The starting design, an 89-residue minibinder, lay against an RpiB/LacA/LacB family sugar-phosphate isomerase from unclassified Chloroflexota, held mainly by two of its strands. All structures and binding outcomes described here were computed, and none was measured experimentally.

Target sequence: MKVGIAADHAGHDLKTAIEKHLRAKGFDVRAYGPPPDPEDDYPVIARVLGDALRRGEVERAIFCCGSGIGPAVALNKMPGIRAAIVDNEWSARDAVTHVDVNVITLGERVIGEELAKSCVDAYLEARPDGGRHERRRKQIAELERATSGSPARSESTSRVTTSG

Starting design: SRKSSREIDRDVRRALRLAEEIRRLVRRGSPRSHRRAAELAREILRLAENREVARELRREGVYYMDVSDGDVILVVMDGPNMIEIELKN

The predicted pose of the binder on its target:
Amino acid sequence: MKVGIAADHAGHDLKTAIEKHLRAKGFDVRAYGPPPDPEDDYPVIARVLGDALRRGEVERAIFCCGSGIGPAVALNKMPGIRAAIVDNEWSARDAVTHVDVNVITLGERVIGEELAKSCVDAYLEARPDGGRHERRRKQIAELERATSGSPARSESTSRVTTSG
Amino acid sequence: SRKSSREIDRDVRRALRLAEEIRRLVRRGSPRSHRRAAELAREILRLAENREVARELRREGVYYMDVSDGDVILVVMDGPNMIEIELKN
Repeated sequence: MKVGIAADHAGHDLKTAIEKHLRAKGFDVRAYGPPPDPEDDYPVIARVLGDALRRGEVERAIFCCGSGIGPAVALNKMPGIRAAIVDNEWSARDAVTHVDVNVITLGERVIGEELAKSCVDAYLEARPDGGRHERRRKQIAELERATSGSPARSESTSRVTTSG
Repeated sequence: SRKSSREIDRDVRRALRLAEEIRRLVRRGSPRSHRRAAELAREILRLAENREVARELRREGVYYMDVSDGDVILVVMDGPNMIEIELKN
């Protein structure tokens, strides 16, 4: 499993700790992020991470910030993204088993480093359940399609890649 | 060593002109236009090595992000649209 990780300035230290933790456990981690700056625009950083998810460059992602709230809102505006704020191990599992969340947000002001590592471990271990949970996920996808067809909204990402 | 305010402002203005050309090139969408956009992106990154230049560019919708494998992504906002130029190491 390839895992994406990003942060705004408020979550930079947590991002660094989780990145180290996951690499030590043998995960394939792709870390995104500018040098931390209080002027960071977390919606831009979230779009980069979300686009990586949508392209399949990473299979699951983690966004570290102050509270987790803003990035989750921004990520959930993106088609195909299901983001959840997590602050405990049970919720981290539930986000995957019930909702098939593909990005979690962690608040450095909300949880400590060791709890965050436990949440991330639970998140990456969990697999989605079928049955009623799959049906409800399809309903979420239908809601997304119904609202994204509005003529007043058209957002895209153009990508240019070079060989090194 | 340190750049003056005037040098920083000059570098920011140059970088923003390059970003505007990147917007035009990406709208064309040809492989040649994309190669040229990547060349301009590398020049913006050289200017943005100065932290004050990078900060001012961010306020104008021009960002860079290091990737853990040594690549860099330059982000240029174009209204509601995002242009990502990935520069391989």

The binder's first strand and the following loop paired with target Ala31 and Gly33 through backbone hydrogen bonds, with binder Met65 resting against target Val44, Ile45 and Val48. Its third strand ran alongside the target's C-terminal segment, from Ser156 to Thr162. Each candidate was compared with its parent, the best design up to that point.

Were the binder to take on Asn81Asp, the predicted result would be essentially no change in binding. In the third strand, aspartate hydrogen-bonded to target Ser156 much as asparagine had, suggesting that the added charge mattered little. The parent was retained.

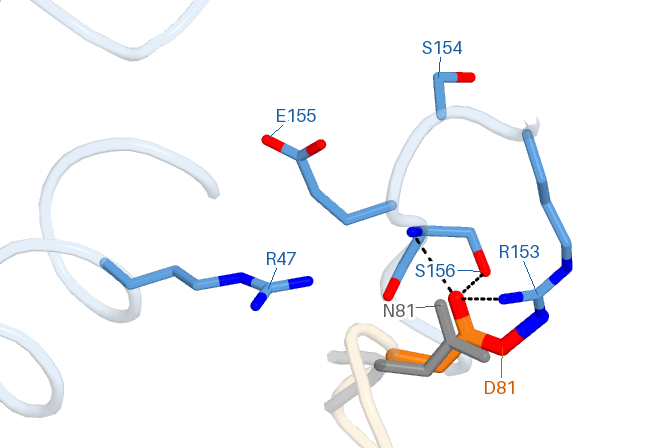
Asn81Asp near target Arg47, Glu155 and Ser156, with the old side chain in gray, the new one in orange and target residues in blue. Each close-up shows one of several predicted models, with close polar atoms joined by dashes; a bond that most other predictions lack is treated as absent in the text.

Relative to the parent, Ile83Met with Leu87Val did not appreciably alter the modelled association. These third-strand positions only grazed target Ser158 and Thr162, respectively, both before and after substitution, so little was probably at stake. Neither change was kept.

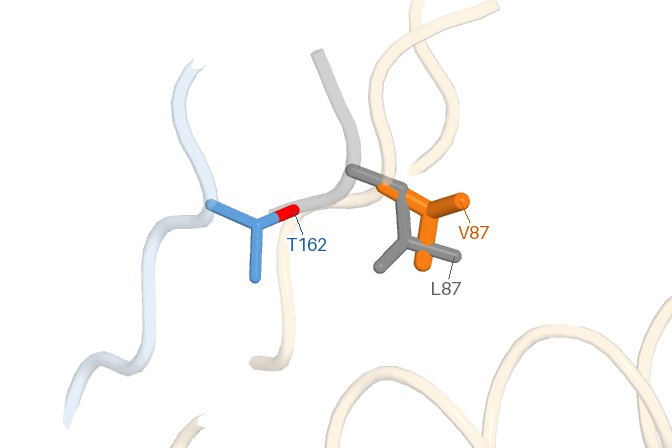
Leu87Val beside target Thr162.

The candidate bearing Met82Asp and Glu84Tyr behaved in the prediction as a compromised binder. Asp82 formed a salt bridge with target Arg47 but gave up methionine's packing and its backbone pairing with target Ser156 and Ser158. Tyr84 lay against target Arg47, Val48 and Thr157, without glutamate's salt bridges to target Arg55 and Arg159. Loosening of the third strand may have outweighed the new contacts, although the two effects could not be separated. The pair was discarded.

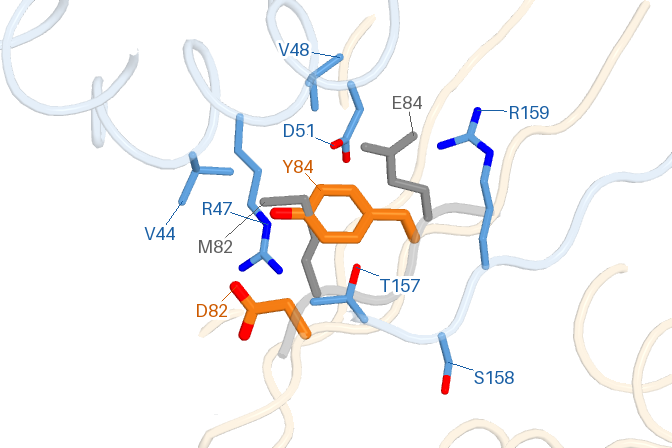
Met82Asp and Glu84Tyr among target Val44, Arg47, Val48, Asp51 and Thr157.

With Asn89His introduced, the computed affinity held about steady. The binder's last residue went from having no persistent target contact to brushing target Gly164, as might be expected of a flexible chain end. The parent was unchanged.

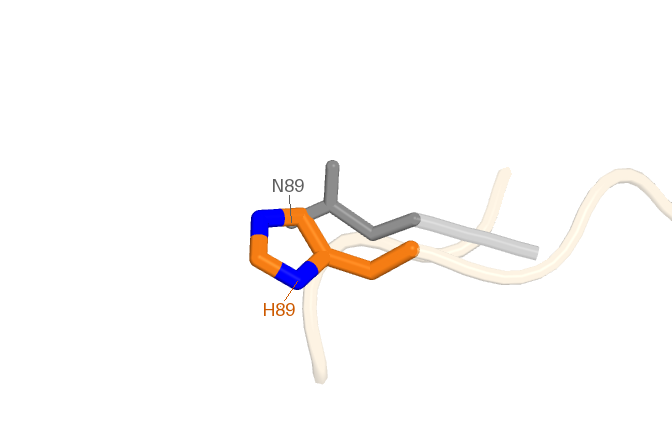
Asn89His, with no target residue near enough to be drawn.

Once Met82Pro and Glu86Asp were introduced, the binder was predicted to be far weaker. No reliable bound arrangement emerged, so the new contacts were unknown. Proline lacks the amide hydrogen used in strand pairing, which Met82 had taken part in, and aspartate has less reach than Glu86, which had formed salt bridges with target Arg30 and Arg159. Either could have contributed, and both were dropped.

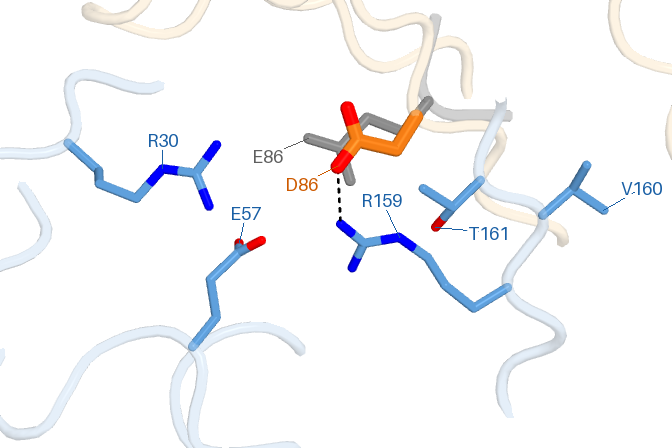
Glu86Asp with target Arg30, Glu57 and Arg159.

In the Leu87Met candidate, the modelled interaction was roughly preserved. The longer side chain settled more fully against target Thr162, and binder Lys88 took over a hydrogen bond to that residue from binder Glu86. This rearrangement at the strand's end brought no evident benefit and was not adopted.

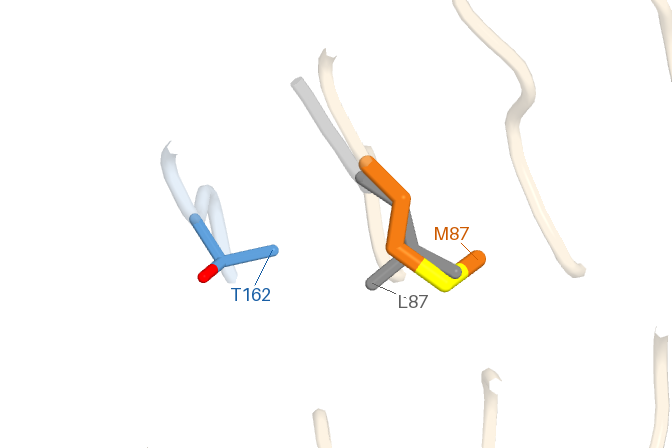
Leu87Met beside target Thr162.

Were the binder to acquire Tyr63Gln and Val67Glu, the expected result would be a large loss of binding. In the first strand, Tyr63 had covered target Asp41 and Val44 and hydrogen-bonded to the former, while Val67 had leaned on target Arg30. The candidate could not be placed on the target with confidence. Replacing two strand-favoring residues with flexible polar ones may have undermined this strand, and the parent was retained.

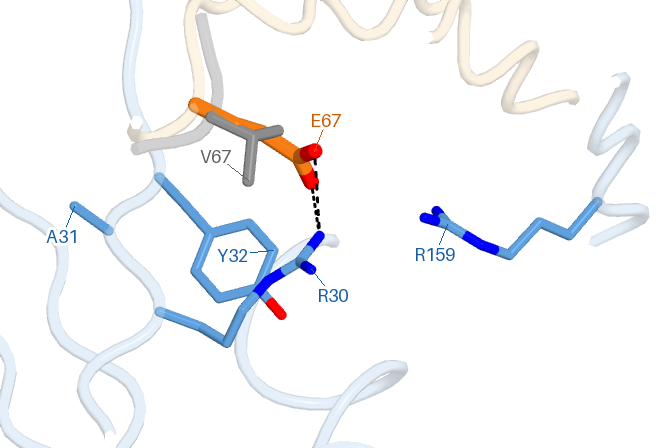
Val67Glu with target Arg30, Ala31, Tyr32 and Arg159.

Relative to the parent, Glu84Leu strengthened the predicted association. Glutamate had formed salt bridges with target Arg55 and Arg159 but had also sat close to the like-charged target Asp51. Leucine fitted against target Asp51, Thr157 and Arg159 and kept the backbone pairing with target Ser158 and Val160. Relief of repulsion and added nonpolar contact were apparently worth more than the salt bridges. This candidate became the parent.

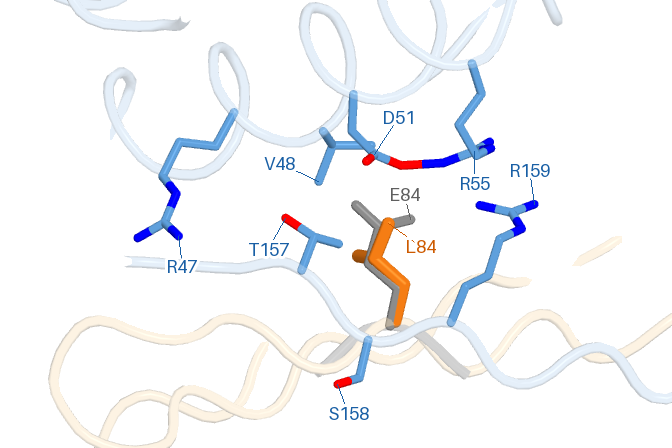
Glu84Leu among target Asp51, Arg55, Thr157 and Arg159.

The candidate combining His34Tyr and Val67Gln was modelled as a severely compromised binder. Tyr34, in the second helix, touched target Val160 as histidine had. Gln67 exchanged valine's packing for a hydrogen bond to target Arg30, and the flanking binder residues Asp66 and Ser68 lost their backbone pairing with target Gly33 and Ala31. This again suggested that a long polar residue at position 67 unsettled the strand, although neither substitution there was tested alone. The pair was set aside.

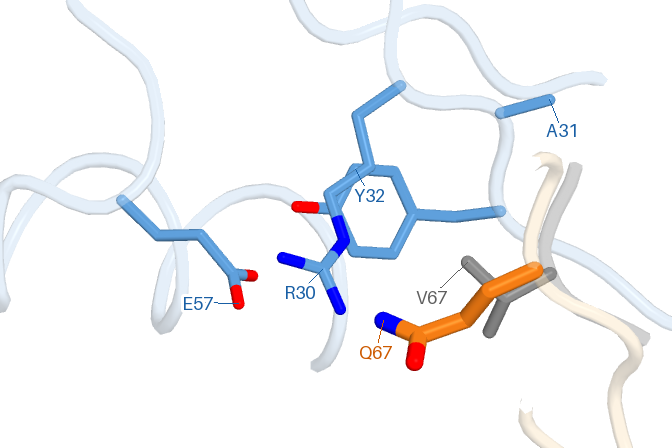
Val67Gln with target Arg30, Ala31, Tyr32 and Glu57.

With Asp66Ile introduced, the predicted affinity stayed about level. Isoleucine maintained the first strand's backbone bond to target Gly33 and added contact with target Pro35, while binder Lys88 lost contact with target Thr162. The extra nonpolar surface gave no clear advantage, and Asp66 remained.

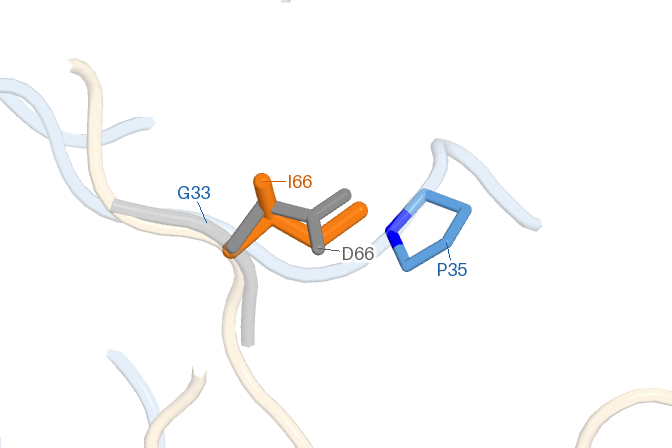
Asp66Ile beside target Gly33 and Pro35.

Once Tyr63Met and Asn81Val were introduced, the modelled binder was neither noticeably tighter nor weaker. Met63 lost the hydrogen bond to target Asp41 but lay against target Pro34 and Val44. Val81 gave up the hydrogen bonds to target Ser156 and only skimmed the nearby surface, while binder Arg58 gained one to the backbone of target Pro35. The original polar contacts thus appeared replaceable. Neither substitution was carried forward.

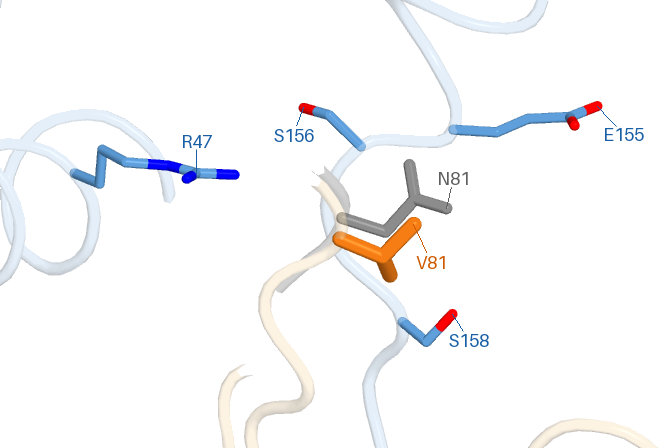
Asn81Val near target Arg47, Glu155, Ser156 and Ser158.

In the candidate with Asp66Pro and Glu86Tyr, the computed interaction was weakened. Pro66 kept a backbone bond to target Gly33, but binder Tyr64 lost contact with target Pro35, and binder Met65 with target Gly33 and Val48. Tyr86 traded salt bridges to target Arg30 and Arg159 for a hydrogen bond to target Asp51 and packing against target Arg55 and Arg159. Distortion of the first strand, loss of the charge, or both could have been responsible. The parent was kept.

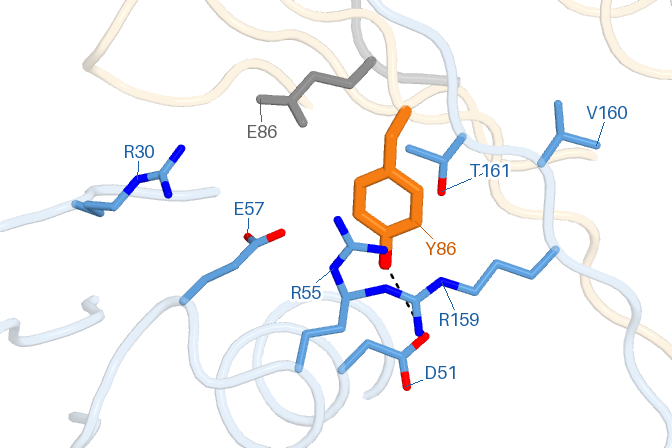
Glu86Tyr among target Arg30, Asp51, Arg55 and Arg159.

Were the binder to adopt Asp66Leu and Val72Thr, the prediction would be an improvement in binding. Leu66 preserved the backbone bond to target Gly33 and met the nonpolar ring of target Pro35. Position 72, in the second strand, had no lasting target contact as either residue. Because isoleucine had made similar contacts at position 66 without benefit, the contacts did not fully explain the gain, and neither substitution could be credited alone. Both entered the new parent.

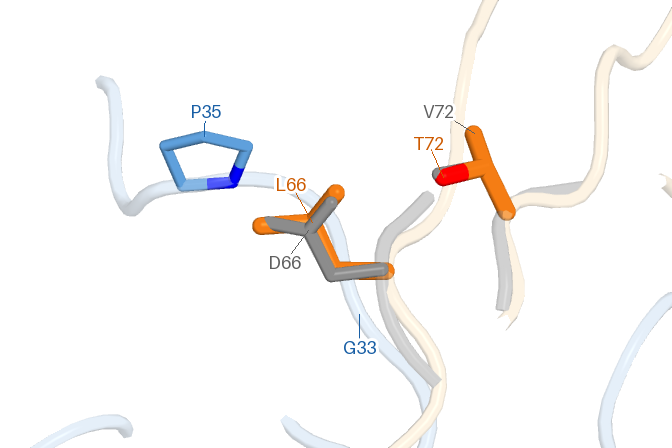
Asp66Leu and Val72Thr, with target Gly33 and Pro35.

Relative to that parent, Arg59Leu with Glu86Asp weakened the modelled association. In the third helix, leucine abolished a salt bridge with target Glu39. Asp86 formed a salt bridge with target Arg159 but lost glutamate's bridge to target Arg30 and the backbone pairing with target Thr162. Binder Ser68 also lost its hydrogen bond to target Arg23. Both substitutions plausibly carried a cost, and neither was retained.

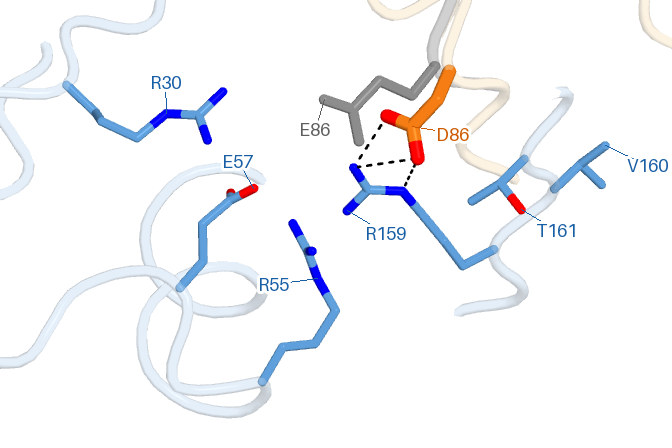
Glu86Asp with target Arg30, Arg55, Glu57 and Arg159.

The Tyr63His candidate behaved in the prediction as an improved binder. The smaller ring still covered target Asp41 and Val44, but without tyrosine's hydrogen bond to Asp41. That bond again appeared dispensable, although the contacts offered no clear reason for the gain. The substitution was kept.

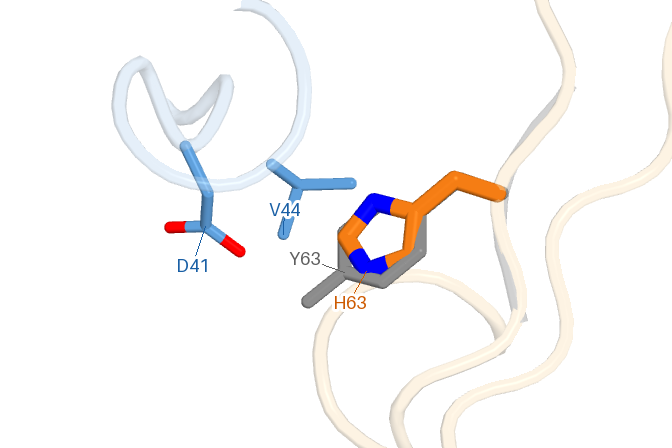
Tyr63His against target Asp41 and Val44.

This candidate was the best overall. It carried Tyr63His, Asp66Leu, Val72Thr and Glu84Leu, had a confidently modelled interface, and was predicted to bind far better than the starting design.

Final design: SRKSSREIDRDVRRALRLAEEIRRLVRRGSPRSHRRAAELAREILRLAENREVARELRREGVHYMLVSDGDTILVVMDGPNMILIELKN

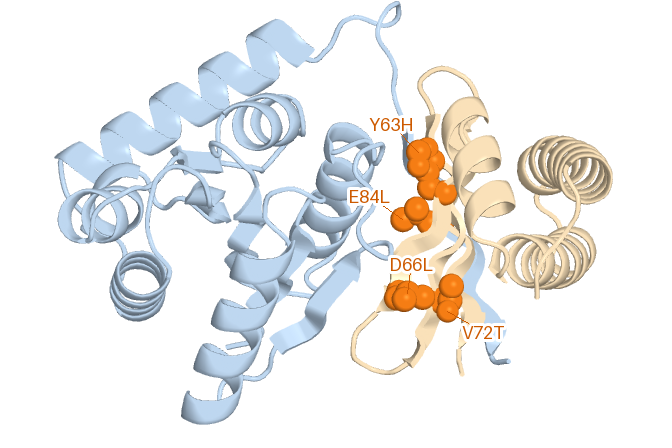
The final complex, with the target in pale blue, the binder in pale orange and side chains differing from the start as orange spheres.

Overall, the predictions favored a binder that kept its backbone paired with both target Ala31 to Gly33 and target Ser156 to Thr162. Nonpolar side chains carried much of the interface: binder Met65 against target Val44, Ile45 and Val48, binder Val67 against target Arg30, binder Met82 against target Arg47 and Thr157, and binder Leu84 in place of an acid beside target Asp51. Histidine was preferred at binder position 63, and leucine at 66 was favored in combination with Thr72. Charges were retained at binder Arg58 and Arg59, facing target Asp37 and Glu39, and at binder Glu86, among the target's arginines. Binder positions 81, 83, 87 and 89 tolerated the changes tried. The predictions argued against proline in the pairing strands, long polar residues at 67, aspartate at 82 and replacement of Glu86, although each was tested only alongside another substitution.